# Mutating a nanobody against an archaeal SWIM-type domain protein

The target was a SWIM-type domain-containing protein from Archaea.

Target sequence: MNKDPDRIESLVSEKRVKLHVFEPSQRKIWTVVGKGEEHWVDPSGLYCSCPAFYFGKLNGKDTCYHLDSVKLAQTENKVEKIIFSDDEFSDFLSGLLSDL

Starting nanobody, numbered sequentially along the chain: QVQLVESGGGLVQPGGSLRLSCAASGFTSSGKKIKTMGWFRQAPGQGLEAVAAIRWSGTPMYYADSVKGRFTISRDNSKNTLYLQMNSLRAEDTAVYYCAASVVHAGYRPSDFDYWGQGTLVTVSS

In silico complex, binder last:
Amino acid sequence: MNKDPDRIESLVSEKRVKLHVFEPSQRKIWTVVGKGEEHWVDPSGLYCSCPAFYFGKLNGKDTCYHLDSVKLAQTENKVEKIIFSDDEFSDFLSGLLSDL
Amino acid sequence: QVQLVESGGGLVQPGGSLRLSCAASGFTSSGKKIKTMGWFRQAPGQGLEAVAAIRWSGTPMYYADSVKGRFTISRDNSKNTLYLQMNSLRAEDTAVYYCAASVVHAGYRPSDFDYWGQGTLVTVSS
Repeated sequence: MNKDPDRIESLVSEKRVKLHVFEPSQRKIWTVVGKGEEHWVDPSGLYCSCPAFYFGKLNGKDTCYHLDSVKLAQTENKVEKIIFSDDEFSDFLSGLLSDL
Repeated sequence: QVQLVESGGGLVQPGGSLRLSCAASGFTSSGKKIKTMGWFRQAPGQGLEAVAAIRWSGTPMYYADSVKGRFTISRDNSKNTLYLQMNSLRAEDTAVYYCAASVVHAGYRPSDFDYWGQGTLVTVSS
């Protein structure tokens, strides 16, 4: 049957929710990391780059388990924060989009 | 085919030095972009331990507390090679050392890495 709550808790406990912080600008990019893939998530804008979010949005759904995992990780303080310099931002975005 | 091959392991006395190398091949031809590389180690009967990690940009992002000040991670993009300079070696550094690469923006946890080498043995013996 549906195991979404268990999957969300597993993602969070395995530290797969990443917050990338770029300094000194303090720009932030959230991702959820799977095996060989990562998804860009914007919890403030209710967005995820995954197919489930895109197709769910077309059907009136406004979340996915990646977005739910980010919200849970924030609540439980289980976010892995990774610091970058602003000089690395362009290369980071290029690498993030290479999965498309 | 994607491949990581370690070299440079061997037997060394305490206080000695070794330089490990990891040659990466097949990533570009396979359409894969490495974003993070790291060194991991496993002593006999122990779990896998992260030793050091580096971004593709060349910025080190992690060193284990047990190796800080003694080990240096680096890379040479012209040779597609990752390095680990190990100085002031101790008996507890004895392990099989693994090179690993990730094609996502990973941290330094073993589960964040998708590709692994076969390992190279380092023995530090008095």

All structures and binding outcomes here were predictions, with no laboratory measurements behind them.

## Round 1: Met61Glu/Arg109Tyr

The binder's Met61, in CDR2, grazed target Ile82, while Arg109, in CDR3, formed a salt bridge with target Glu80 beside the positively charged Lys15. Predicted binding was about the same, so the starting design remained the current lead. Glu61 rested against Ile82, and Tyr109 against Lys15 and Glu80. Relief from repulsion may have offset the lost salt bridge.

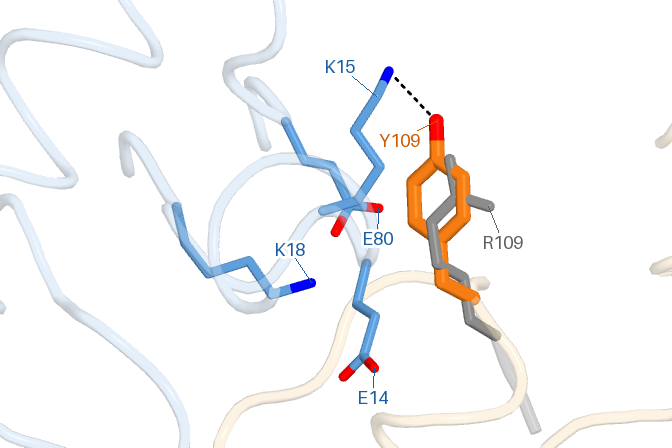
Arg109Tyr (old side chain gray, new orange) with target Glu14, Lys15, Lys18 and Glu80 (blue). In every panel, a dashed line is a polar contact in that particular model; only those that persist from model to model count as bonds in the text.

## Round 2: His105Asn/Ser111Asp

In CDR3, His105 hydrogen-bonded to target Glu38 and the Phe92 backbone and lay against helix residues Phe92, Gly95 and Leu96; Ser111 brushed target Arg16. The pair left predicted binding essentially unchanged. Asn105 retained the Glu38 bonds and Phe92 packing, which perhaps sufficed, while Asp111 stayed peripheral.

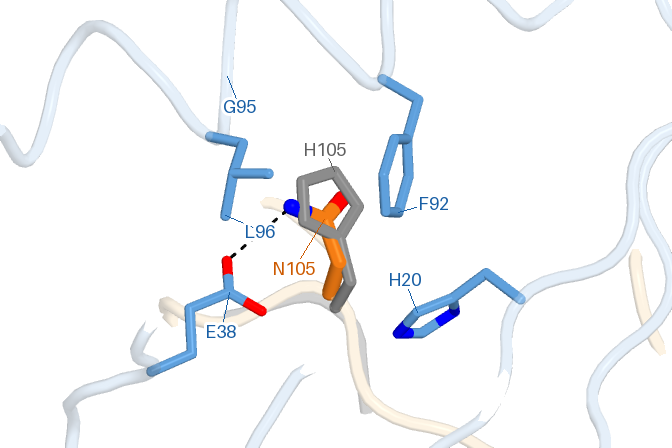
His105Asn with target Glu38, Phe92, Gly95 and Leu96.

## Round 3: Lys33Ser/Arg55Gly

Lys33, in CDR1, had no lasting target contact. Arg55, in CDR2, touched target Phe84, bonded to the Ile83 backbone and formed a salt bridge with Glu88. The variant was predicted to bind about equally well. Ser33 skimmed target Asp99, Gly55 lost contact, and binder Trp56 reached target Asp91. Arginine apparently contributed little overall, or the new contacts compensated.

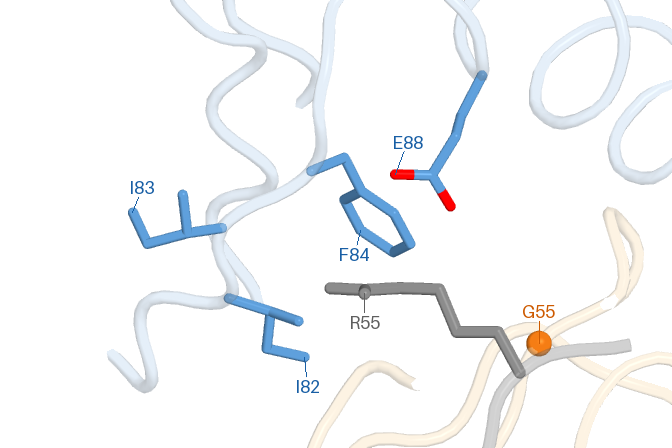
Arg55Gly with target Ile83, Phe84 and Glu88.

## Round 4: Arg109Glu/Asp114Thr

In CDR3, Arg109 paired with target Glu80, and Asp114 hydrogen-bonded to the target's Gly36 backbone. Predicted binding hardly moved. Glu109 lay against target Lys15 but near the like-charged Glu80, Thr114 lost the Gly36 bond, and binder Tyr108 gained a backbone bond to Glu80. This mixed-charge patch seemed to favor neither charge at position 109.

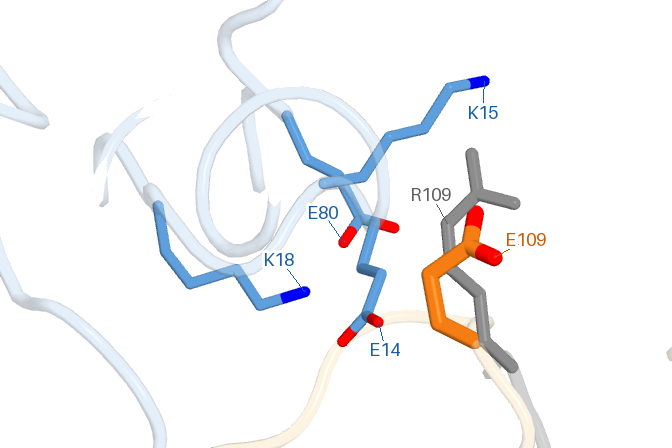
Arg109Glu with target Lys15, Lys18 and Glu80.

## Round 5: Met61Leu/Asp112Tyr

Met61 lightly touched target Ile82, while Asp112, in CDR3, formed a salt bridge with target Lys18 close to the acidic Glu80. The mutations were predicted to impair binding and were dropped. The variant could not be placed reliably on the target, so no contacts explained the loss.

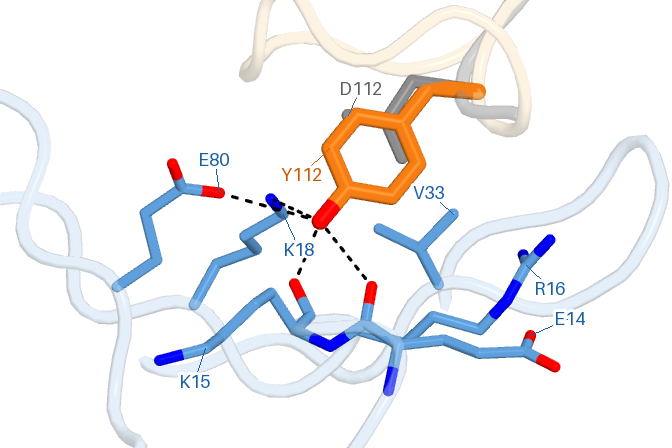
Asp112Tyr with target Arg16, Lys18 and Glu80.

## Round 6: Ser111Phe

The binder's Ser111 made only glancing contact with target Arg16. Its replacement had no appreciable effect on predicted binding. Phe111 leaned on target Glu14, while in CDR1 Lys32 gained a hydrogen bond to target Gly36 and Lys35 lost its bond to target Gly95. These shifts may have balanced out.

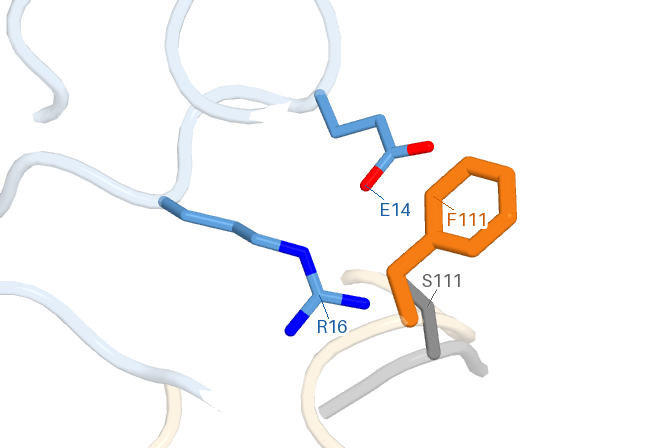
Ser111Phe with target Glu14 and Arg16.

## Round 7: Tyr108Phe/Asp112Tyr

In CDR3, Tyr108 grazed target Glu80, and Asp112 sat near that acid while pairing with target Lys18. This variant was predicted to bind more tightly and became the current lead.

Phe108 made no persistent contact, but Tyr112 lay against target Arg16, Lys18 and Val33 and hydrogen-bonded to Lys18 and the Lys15 backbone. A neutral ring plausibly added packing while easing repulsion from Glu80. Yet Asp112Tyr had fared worse in round 5, so its partner mutation mattered.

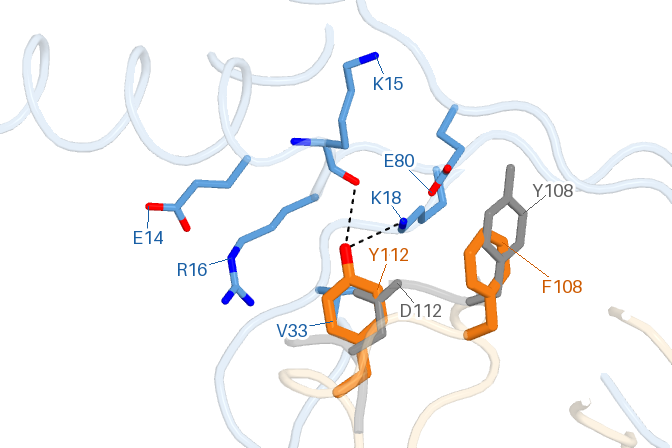
Tyr108Phe/Asp112Tyr with target Lys15, Arg16, Lys18, Val33 and Glu80.

## Round 8: Thr36Tyr/Arg55Phe

Thr36, in CDR1, had no stable contact, while Arg55 engaged target Ile83, Phe84 and Glu88. The pair was predicted to improve binding greatly and was carried forward.

Tyr36 met target Phe84, and Phe55 nestled against Phe84 and helix residues Glu88, Asp91 and Phe92. Binder Trp56 and Met61 also gained packing, against target Asp91 and Phe84 respectively. The rings probably buried the target's phenylalanines better than threonine and charged arginine had, although neither mutation was tested alone.

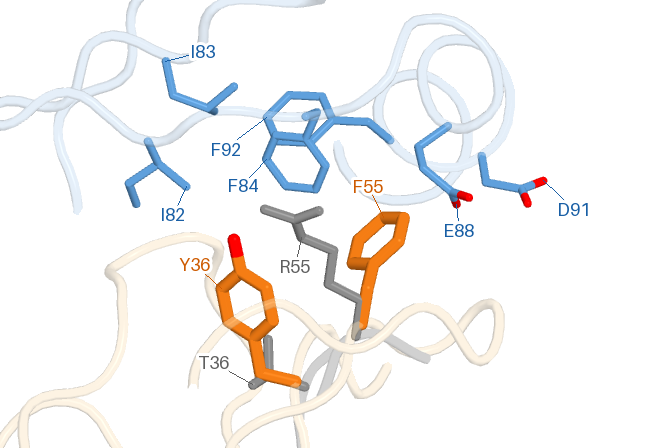
Thr36Tyr/Arg55Phe with target Phe84, Glu88, Asp91 and Phe92.

## Round 9: His105Arg

The binder's His105 hydrogen-bonded to target Glu38 and touched Phe92 and Leu96. With arginine, the nanobody was predicted to bind far more weakly. Arg105 formed salt bridges with target Glu38 and Asp99, but binder Lys32 and Lys35 lost their packing against the target helix. The long, charged side chain may have displaced these lysines or been costly to bury.

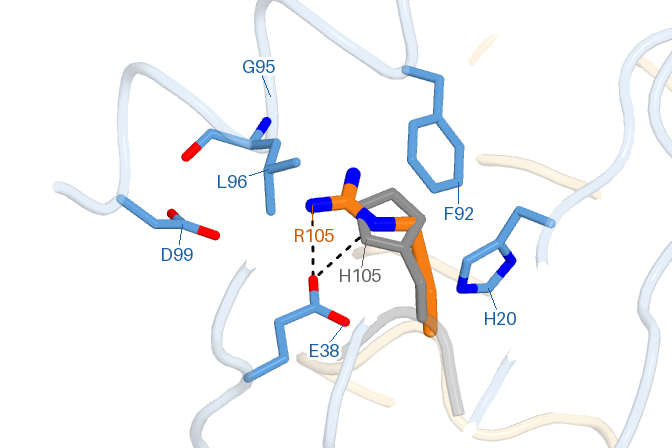
His105Arg with target Glu38, Phe92, Leu96 and Asp99.

## Round 10: Val104Ile

Val104, in CDR3, lay against target Val33, Gly36, Glu37 and Glu38. Predicted binding stayed level, and the current lead stood. Ile104 kept these neighbors except Val33, while other CDR3 contacts with target Glu14 and Lys15 loosened. Extra hydrophobic bulk seemed to offer nothing.

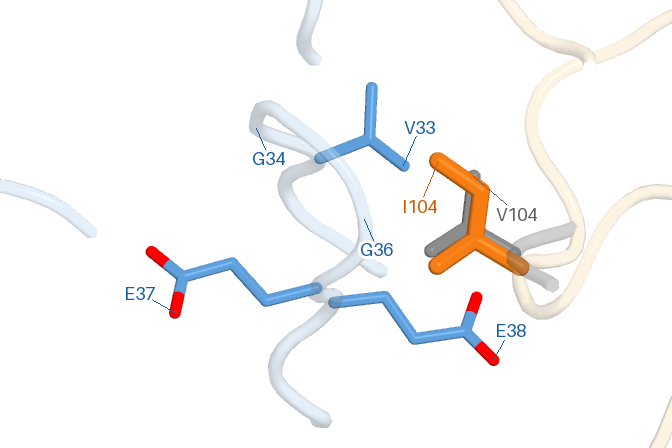
Val104Ile with target Val33, Gly36, Glu37 and Glu38.

## Round 11: Tyr112Pro

In the current lead, Tyr112 touched target Arg16 and hydrogen-bonded to Lys18 and the Glu14 and Lys15 backbones. Proline was predicted to impair binding severely. No dependable arrangement of the complex emerged. Proline lacks tyrosine's reach and hydroxyl and restricts the backbone, so it may have both removed contacts and distorted CDR3.

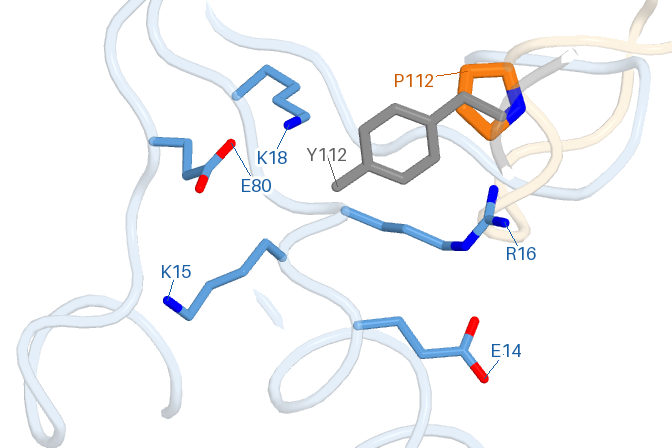
Tyr112Pro, overlaid on the earlier design's pose, with target Glu14, Lys15, Arg16 and Lys18.

## Round 12: Val104Thr

The binder's Val104 contacted target Val33 and the stretch from Gly36 to Glu38. The threonine variant was predicted to bind more tightly and became the current lead. Thr104 kept the same neighbors, and binder Tyr112 let go of target Lys18, so the contacts did not explain the gain. Perhaps a polar side chain shaped like valine better suited this acidic surface.

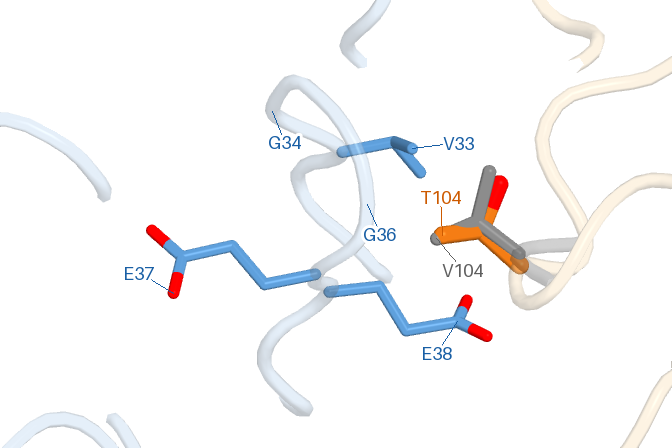
Val104Thr with target Val33, Gly36, Glu37 and Glu38.

## Round 13: Ala106Glu/Tyr112Trp

Ala106, in CDR3, touched target Val33 and bonded through its backbone to Lys18; Tyr112 held the target's Glu14 to Arg16 segment. Much weaker binding was predicted. Glu106 gained a salt bridge with Arg16, but Trp112 left that segment for target Glu80, which lost its salt bridge with binder Arg109. The larger side chains probably rearranged the loop unfavorably.

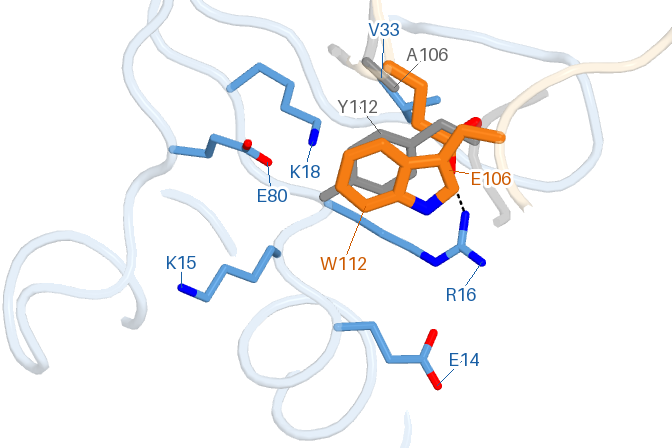
Ala106Glu/Tyr112Trp with target Arg16, Lys18, Val33 and Glu80.

## Round 14: Phe108Tyr/Tyr112Asp

Phe108 had no regular partner, while Tyr112 bonded to the target's Glu14 and Lys15 backbones. Restoring the starting residues was predicted to impair binding sharply. Tyr108 brushed target Ile82, and Asp112 formed salt bridges with target Arg16 and Lys18 but again approached Glu80. Charge pairing apparently could not make up for that repulsion and the missing tyrosine contacts.

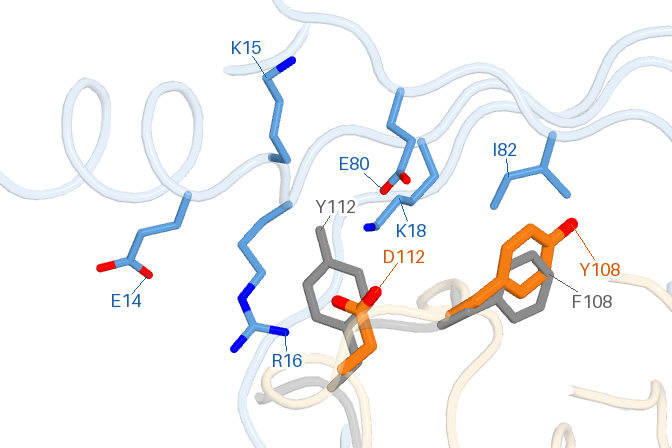
Phe108Tyr/Tyr112Asp with target Arg16, Lys18, Glu80 and Ile82.

## Round 15: His105Phe/Tyr112Asp

His105 bonded to target Glu38, and Tyr112 to the target backbone at Glu14 and Lys15. The variant was predicted to bind more weakly. Phe105 added packing with target His20 and Gly95 but lost the side-chain bond to Glu38, while Asp112 faced target Glu80 without a salt bridge. Lost hydrogen bonds and repulsion were plausible causes, though phenylalanine's own effect remained unresolved.

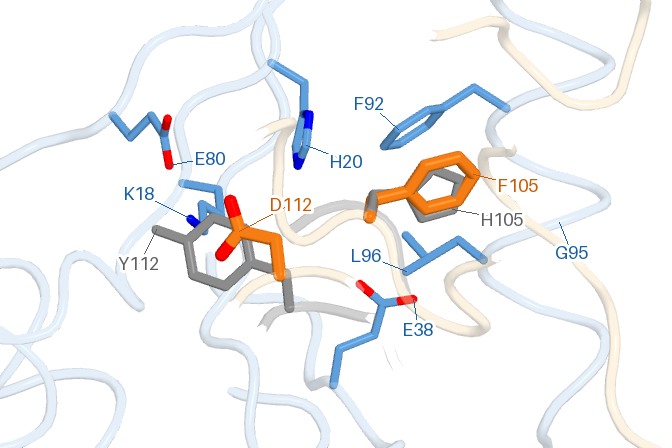
His105Phe/Tyr112Asp with target His20, Glu38, Glu80 and Phe92.

## Round 16: Ser57His/Thr59Pro

In CDR2, Ser57 and Thr59 hydrogen-bonded to target Glu88, and Ser57 also touched Asp91. The pair was predicted to impair binding greatly. His57 rested against Asp91 and Pro59 against Glu88, but the hydrogen bonds disappeared, and binder Lys32 and Lys33 released target Asp99. The small hydroxyl side chains had likely helped seat the binder along this helix.

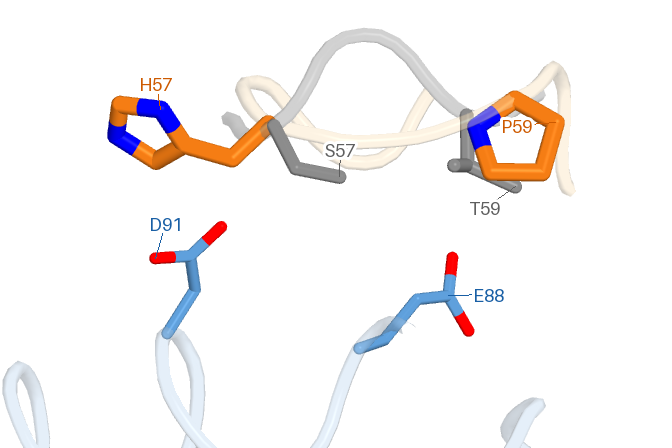
Ser57His/Thr59Pro with target Glu88 and Asp91.

## Round 17: Ala106Val/Tyr112Phe

Ala106 made a backbone bond to target Lys18, and Tyr112 bonded to target Glu14 and Lys15. The resulting nanobody was predicted to bind much more weakly. Val106 still touched target Val33, and Phe112 target Arg16, but those hydrogen bonds were gone. The missing hydroxyl, crowding by valine, or both could have been responsible.

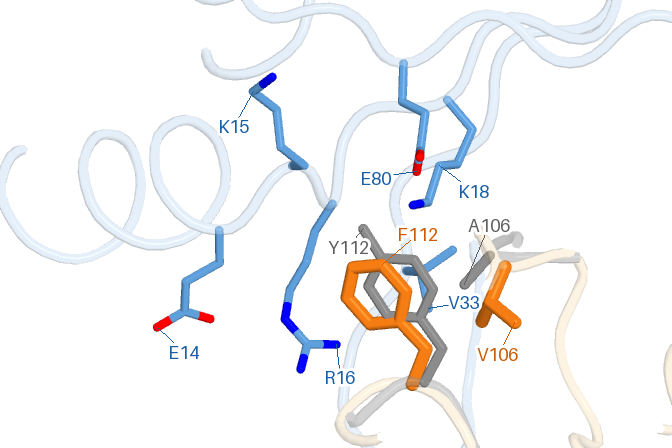
Ala106Val/Tyr112Phe with target Glu14, Lys15, Arg16, Lys18 and Val33.

## Round 18: Phe55Arg/Val103Thr

Phe55 sat among target Phe84, Glu88, Asp91 and Phe92, while Val103, in CDR3, touched target Gly36. The prediction was for far weaker binding. Arg55 regained its Glu88 salt bridge but missed Asp91 and Phe92, binder Tyr36 left Phe84, and Thr103 made only faint contact. Disrupted aromatic packing was a likely cause, although Val103Thr may have contributed.

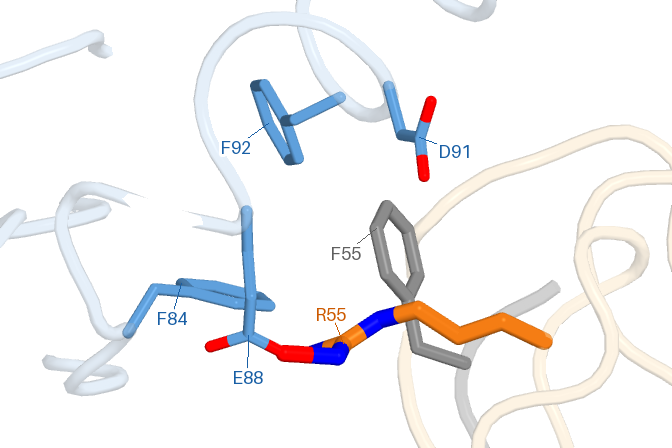
Phe55Arg with target Phe84, Glu88, Asp91 and Phe92.

## What this target wants from a binder

The best design came from round 12, carried Thr36Tyr/Arg55Phe/Val104Thr/Tyr108Phe/Asp112Tyr, and was predicted to bind far more tightly than the starting nanobody.

Final sequence: QVQLVESGGGLVQPGGSLRLSCAASGFTSSGKKIKYMGWFRQAPGQGLEAVAAIFWSGTPMYYADSVKGRFTISRDNSKNTLYLQMNSLRAEDTAVYYCAASVTHAGFRPSYFDYWGQGTLVTVSS

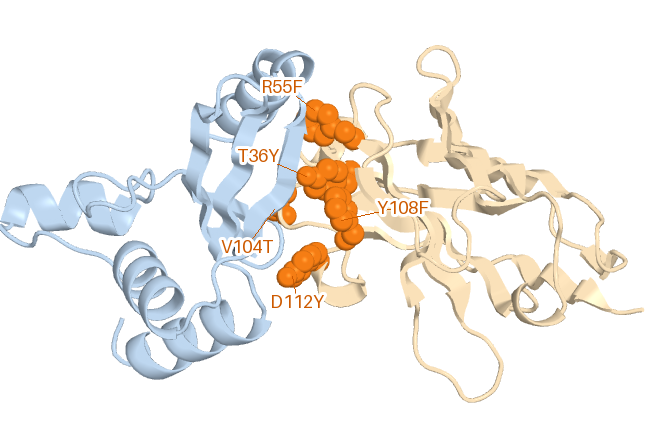
The final complex, with the target pale blue, the binder pale orange and the mutated side chains as orange spheres.

The predictions favored aromatic rings at binder positions 36 and 55, together covering the target's Phe84 and Phe92 patch, with small hydroxyl side chains at 57 and 59 bonding to target Glu88. In CDR3, they favored threonine at 104, a compact hydrogen-bonding residue such as histidine at 105 facing target Glu38, alanine at 106, and tyrosine at 112 reaching the target backbone. That tyrosine succeeded alongside Phe108, and several other preferences likewise rested on paired mutations. Binder positions 109 and 111 tolerated change in the starting design.

The predictions argued against arginine at 105, proline at 112, and combinations that traded ring packing or hydrogen bonds for charge pairs. New salt bridges repeatedly accompanied weaker predicted binding, so they were a poor guide on this charged surface.